Engineer: What surface does this antibody Fv cover on dual specificity protein phosphatase 1 from Mesangiospermae?

Target: MEMDRDLTVRLSALWNVICLKKSFKEDRIPCQIEEGLFLGSVGAAHNKDQLKKLNITHILTIACSLPPADPNDFVCKVVCVLDTREADIKQHFDDCFNFIDEGRRSGGVLVHCFAGISRSVTITVAYLMKKLGMNLTQALEHVKSRRPQAAPNIGFMVQLKDFETALQASRVDEMQLSNV

Starting design: VH: QVQLLESGGKLVKPGGSLRLSCAASGFTFSKYEMIWIRQAPGKGLEWISYINSSGSTTIYADSLMGRFTISRDNAKNSLYLQMNSLRTEDTAVYYCARLLYYSSSGDYGEEDEMHWGQGTLVTVSS VL: DIVMTQSPLSLPVTPGEPASISCRSSQSFLNGDGEIEFEWYLQKPGQSPQLLIYLVSNRASGVPDRFSGSGSGTDFTLKISRVEAEDAGVYYCMQDQVFPITFGGGTKVEIK

Modelled complex:
């Protein structure tokens, strides 16, 4: 008898609960990417003492299955994106960038998803590209130097590559128009 | 019937160039992301390049060091691999493959599955 | 890079008996709300790899129901409930969730 798709999804949810407990035990410290910009898993997002020690005031959650970590103590924003190849994460870049900027002005922002590997990394890499002028290779290597497990899914990497091309085109146009 | 047929593999001297083709039939080629994989004689499988369905985005394995270019022509149902500055370690059977296609509903059918071609042998030897 | 480690490297099996192949990834694929892009292939002697299992547990078209895939996190298993002579070959696991796309080192199944 074949396992249907609903049963596969339920079994994956059970495994996620097991991995959530491991994250709370083993992946609880935000990784600093830039001044006031932190990246991590759900374990880091629930470590209040560490978040307050780091002067984090804002929590950005990039996931559909996670509630705001602690809305009473932090300014929280949830952006629902599945960690799938076909999910459109690029549509959320500007909104996420504005929240990150707000958090960095206030003290610090944690950008996280469930595992802190794909979705939150993608947003962070895109932010470094747009706001700090890094290309995709530079931004991803920068993030990996602080969080070695960083690995956006294939679809997110394609969207980051497209974003790089769009940013390069915009900079060329702006330089041509301002070349006086 | 989904078919992928690679061609263009032959003996080439080191430093030479070669263009591989992959002819697709039996499915809507323009819907699918495509990859090239190679297998050195007696060795395992190595992914070498990726191209999205429109052809606008390409990604390469770091080991290629900019020597290979993937491209596609959706009007001709064809995938290409341009290989330059060939080395003896590039000797392998080269496969094209289409990646799994996801519908927006998450339903999967026979036409959505991954398929590999039969491969074409590239030999780089002096 | 996600390293995919298969075990065993060689698996002699008597026809009619079960077989089990393990693939362990160096990094978890769990993400809370996504699909795991993980596949199994069989490469018979002199042939190209043929898809057996996609998305961890779904059998490809034409694959007999004696083949089943399971797993999550970092640990994945392919099972053959009753090995037949035509099942001989090299089995590979693959992940296409992140770049670079990576494969296991292969498990050679030999019929004894």

Analyst: It spans helices bearing target Trp15, Arg119, Ile154 and Val158, and a charged loop from Asp83 to Glu86. Numbering is sequential along each chain. All structures and outcomes here are computed, not measured.

Engineer: What comes of VH Leu100 to Arg with VH Asp112 to Asn?

Analyst: Leu100's backbone hydrogen-bonds to target Arg85; Asp112 has no steady contact. Predicted binding is improved, and this variant becomes the parent. Arg100 keeps the bond but brings like charges together, and Asn112 stays unengaged, leaving the gain unexplained.

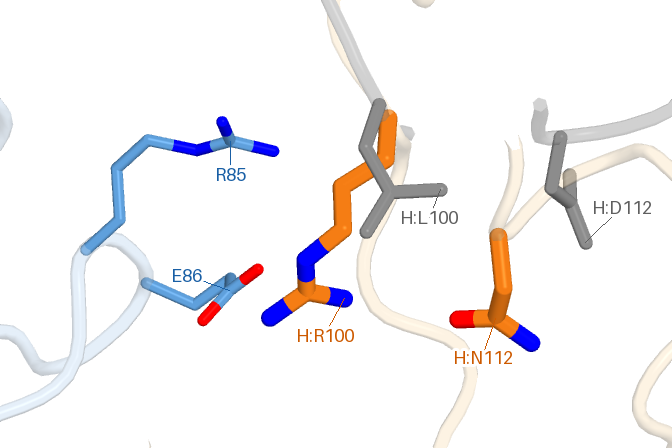
VH Leu100 to Arg and Asp112 to Asn with target Arg85 and Glu86; old side chains are gray, new ones orange and target residues blue. These views use one predicted model apiece and draw its polar contacts as dashes; the discussion ignores those that don't recur across predictions.

Engineer: And VH Tyr50 to Asn, VL Glu35 to Leu and VL Ile101 to Met?

Analyst: Tyr50 rests on target Val158, Glu35 sits near Glu86, and Ile101 meets Ile154. Predicted binding is far weaker. No reliable pose emerges; losing the aromatic ring's hydrophobic cover may contribute.

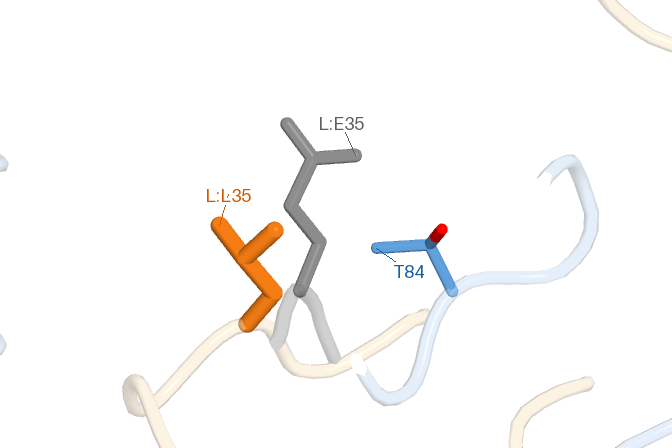
VL Glu35 to Leu, overlaid on the parent's pose, with target Thr84.

Engineer: What about VH Tyr101 to Leu, VL Gln27 to Leu and VL Glu37 to Asp?

Analyst: Tyr101 grazes target Arg85, Gln27 hydrogen-bonds to Gln149's backbone, and Glu37 lies near Glu86. Predicted binding is essentially unchanged, so the parent stays. Asp37 forms a salt bridge with Arg85, perhaps offsetting the bond Leu27 cannot make.

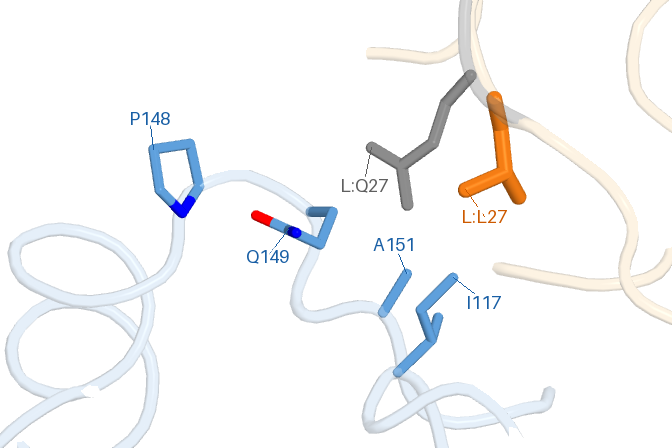
VL Gln27 to Leu with target Gln149 and Ala151.

Engineer: Suppose we take VH Thr58 to Ser, VL Asn31 to His and VL Asp96 to Ser?

Analyst: Thr58 brushes target Lys161, Asn31 hydrogen-bonds to Asp83 and Arg119, and Asp96 pairs with Arg85. The modelled interface improves, giving a new parent. Ser96 gives up the salt bridge, but His31 lies against Asp83 and keeps the backbone bond to Arg119. VL Asp33 gains a backbone-to-backbone bond with Asp83, suggesting a better-seated CDR-L1.

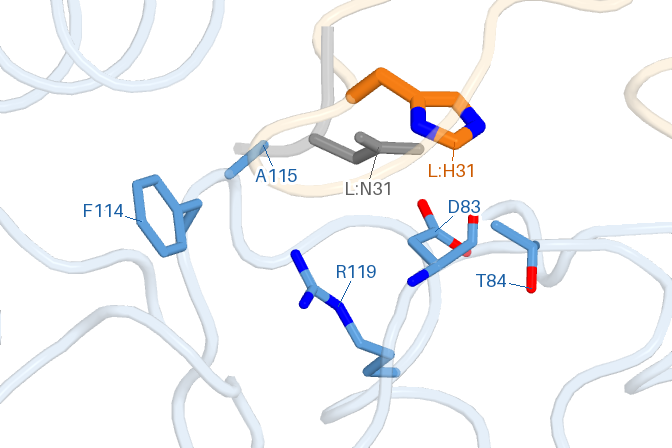
VL Asn31 to His with target Asp83 and Arg119.

Engineer: How do VH Tyr50 to Lys and VL Asn58 to Thr fare?

Analyst: Tyr50 covers target Val158; Asn58 has no stable contact. The pair is predicted to impair binding severely. Again no pose is dependable, and both polar replacements for Tyr50 suggest that this hydrophobic spot prefers the ring.

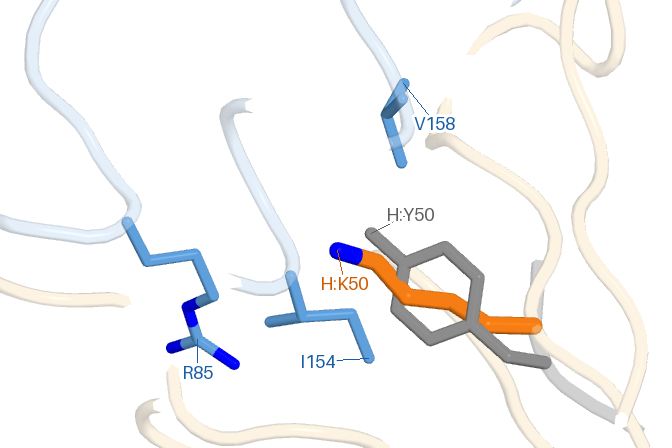
VH Tyr50 to Lys with target Ile154 and Val158.

Engineer: And VH Tyr102 to Asp with VL Gln97 to Asn?

Analyst: Tyr102 leans on target Glu86, and Gln97 bonds to Ile154, backbone to backbone. Predicted binding is reduced. The pose shifts and Asn97 keeps its bond, but Asp102 loses contact, plausibly because one carboxylate repels another.

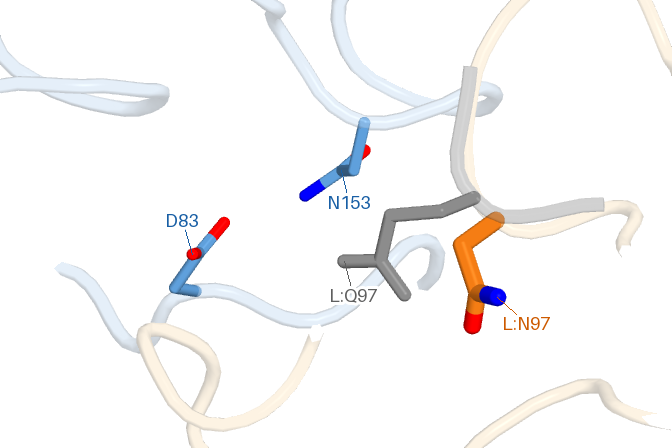
VL Gln97 to Asn with target Asp83 and Asn153.

Engineer: What if we revert VH Ser58 to Thr, VH Arg100 to Leu and VL His31 to Asn?

Analyst: Ser58 skims target Lys161, Arg100 bonds to Arg85, and His31 contacts Asp83 and Arg119. The modelled interface deteriorates. Thr58 and Asn31 add hydrogen bonds, yet VL Asp33 loses its backbone bond to Asp83. At least one reverted residue seems to matter.

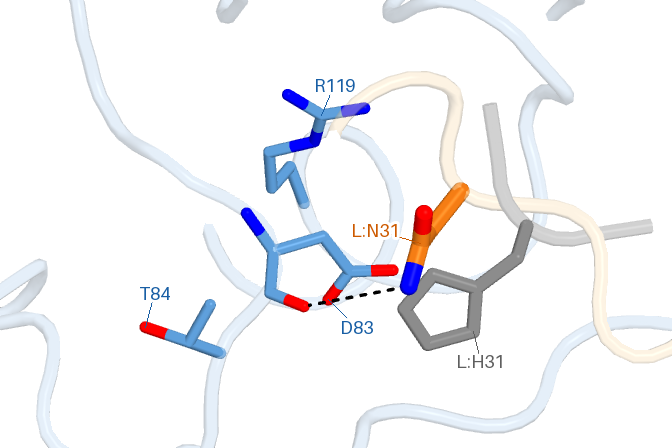
VL His31 to Asn with target Asp83 and Arg119.

Engineer: What do VH Ile59 to Thr and VH Ser104 to Asp do?

Analyst: Ile59 lies along target Lys161; Ser104 has no steady partner. They are predicted to diminish binding. Thr59 hydrogen-bonds to Lys161, which may not repay the lost nonpolar contact, and the Asp33 backbone bond disappears again.

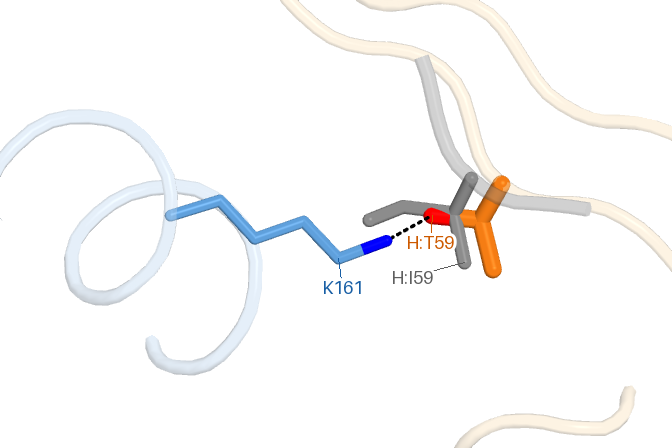
VH Ile59 to Thr with target Lys161.

Engineer: How about VH Ile59 to Arg, VH Tyr108 to Lys and VL Asp33 to Gly?

Analyst: Ile59 meets target Lys161, and Tyr108 is unengaged. Asp33 forms a salt bridge with Arg119 and bonds to Asn16, Cys64 and Asp83. Predicted binding is weaker. The Fv adopts a different pose, with Arg59 beside target Arg105 and Ser106, probably in part because the Asp33 anchor is gone.

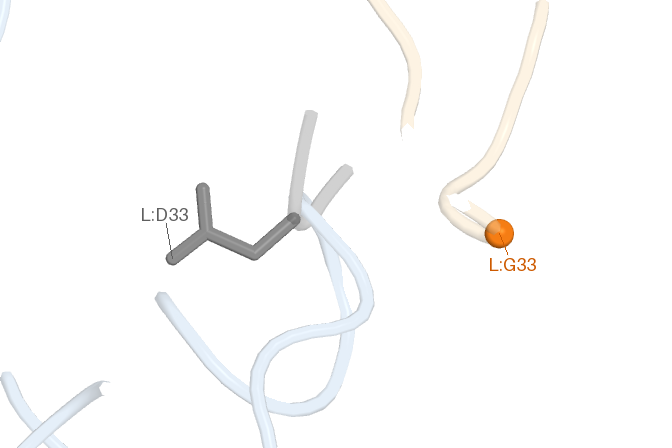
VL Asp33 to Gly, with the parent overlaid on the variant's pose.

Engineer: And VH Tyr102 to Phe with VL Ala60 to Leu?

Analyst: Tyr102 touches target Glu86; Ala60 makes no lasting contact. Predicted binding is reduced. Phe102 still reaches Glu86, and Leu60 remains unengaged. The Asp33 backbone bond is lost, though the contacts don't show why.

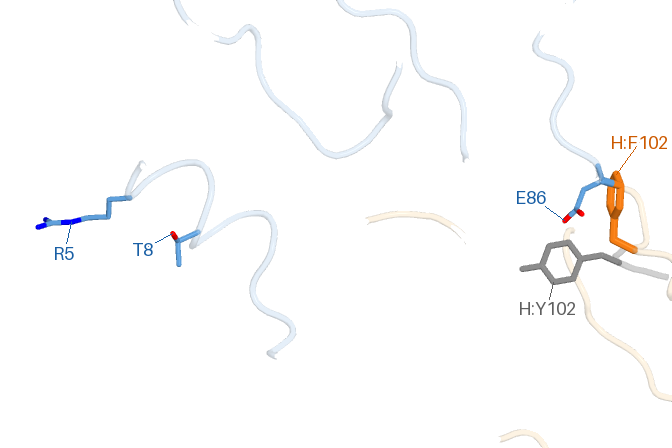
VH Tyr102 to Phe with target Arg5, Thr8 and Glu86.

Engineer: What happens with VH Tyr102 to Asp and VL Phe99 to His?

Analyst: Tyr102 adjoins target Glu86, while Phe99 covers Ile154 and Met157. The modelled interface deteriorates sharply. Asp102 puts negative charge beside Glu86, and the more polar His99 retains only Met157; both likely hurt.

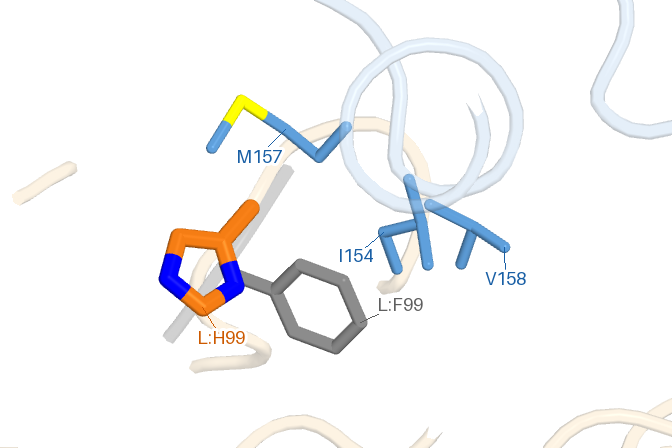
VL Phe99 to His with target Ile154 and Met157.

Engineer: And VH Thr57 to Leu, VH Tyr102 to Asp and VL Gln27 to His?

Analyst: Thr57 touches target Val158 and Lys161 and hydrogen-bonds to Asp162. Tyr102 meets Glu86, and Gln27 bonds to Gln149. Predicted binding is much weaker. Leu57 reaches Met157, but both hydrogen bonds vanish and Asp102 disengages, so several losses probably add up.

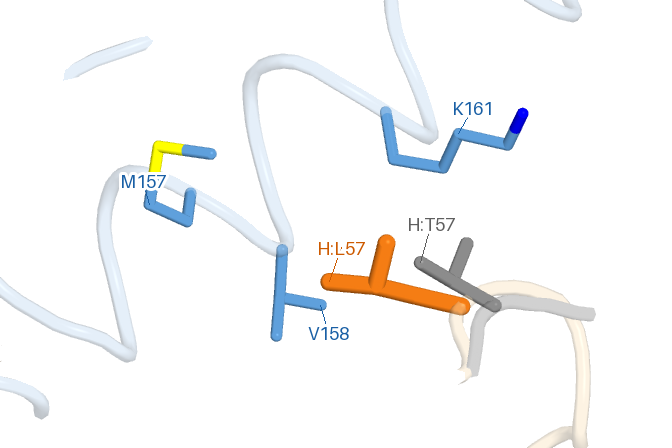
VH Thr57 to Leu, with the parent overlaid on the variant's pose, beside target Met157, Val158 and Lys161.

Engineer: What follows from VH Arg100 to Tyr, VL Gly34 to Val and VL Ser96 to Gly?

Analyst: Arg100 bonds to target Arg85, Gly34 grazes Asp83 and Thr84, and Ser96 brushes Ile154. This set is predicted to impair binding. Tyr100 and Val34 make closer contacts, but Asp33 loses bonds to Cys64 and Asp83. Valine may crowd its neighbor out of position.

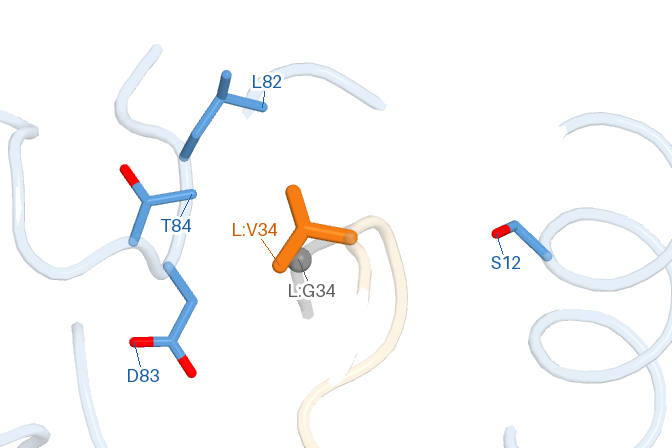
VL Gly34 to Val with target Asp83 and Thr84.

Engineer: What about VH Ser53 to Gly, VH Gly109 to Ser and VL Phe29 to Leu?

Analyst: None steadily contacts the target. Together they are predicted to boost binding, and the variant becomes the parent. The new residues are also unengaged, but VL His31 now meets target Ile117 and Ser118, and VL Gln27 nestles against Gln149. The effect is presumably indirect, through loop shape.

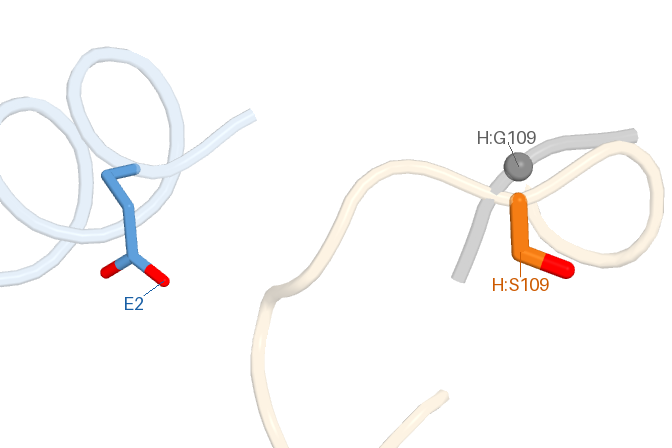
VH Gly109 to Ser with target Glu2.

Engineer: And VH Ser58 to Leu, VL Asp33 to Gly and VL Val56 to Gln?

Analyst: Ser58 skims target Lys161, and Val56 rests on Trp15. Asp33 is wedged among Ser65, Leu82 and Phe114, paired with Arg119. Predicted binding is greatly reduced. Gly33 keeps only glancing contacts and Gln56 leaves Trp15, likely removing a polar anchor and a hydrophobic one together.

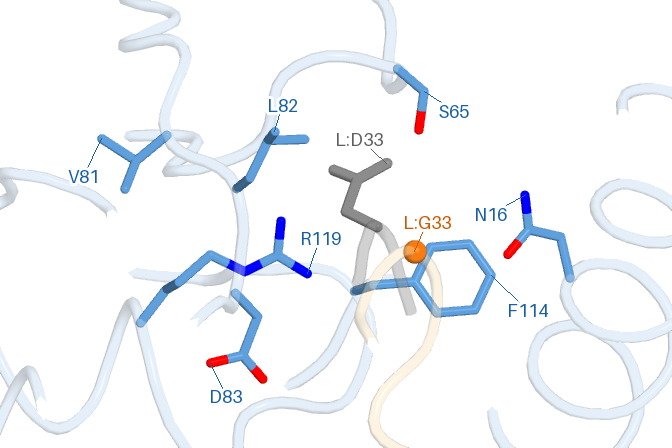
VL Asp33 to Gly with target Asn16, Ser65, Asp83 and Arg119.

Engineer: Which design comes out best?

Analyst: The one carrying VH Gly53, Ser58, Arg100, Ser109 and Asn112, with VL Leu29, His31 and Ser96. Its predicted binding is far stronger than the starting design's, and its modelled interface is confident.

Best design: VH: QVQLLESGGKLVKPGGSLRLSCAASGFTFSKYEMIWIRQAPGKGLEWISYINGSGSTSIYADSLMGRFTISRDNAKNSLYLQMNSLRTEDTAVYYCARLRYYSSSGDYSEENEMHWGQGTLVTVSS VL: DIVMTQSPLSLPVTPGEPASISCRSSQSLLHGDGEIEFEWYLQKPGQSPQLLIYLVSNRASGVPDRFSGSGSGTDFTLKISRVEAEDAGVYYCMQSQVFPITFGGGTKVEIK

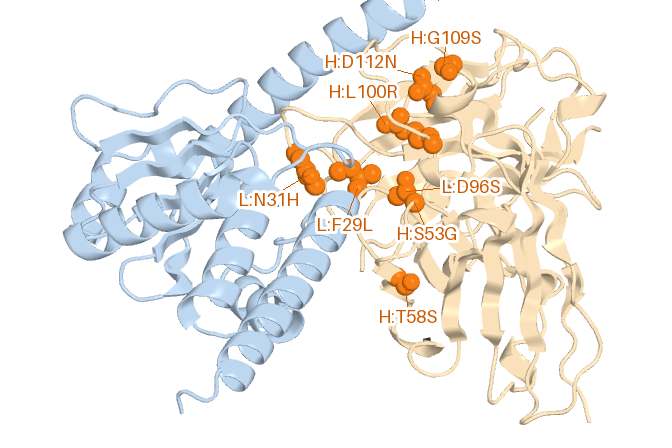
The whole complex, with the target pale blue, the binder pale orange and substituted side chains as orange spheres.

Engineer: So what does this target want from a binder?

Analyst: Substitutions came in groups, so individual roles are inferred. The predictions favor a carboxylate at VL 33 facing target Arg119, flanked by His31 and a small residue at 34. Acidic VH Glu33 and VL Glu37 pair with target Arg85.

They also favor aromatic VH Tyr50 and VL Phe99 over target Ile154, Met157 and Val158, and nonpolar VL Leu30 and Val56 on target Trp15. VH Thr57 supplies a hydroxyl for target Asp162, and VH Ile59 a nonpolar surface for Lys161.

They disfavor glycine at VL 33, polar replacements for those aromatics, and negative charge at VH 102, where tyrosine suits target Glu86.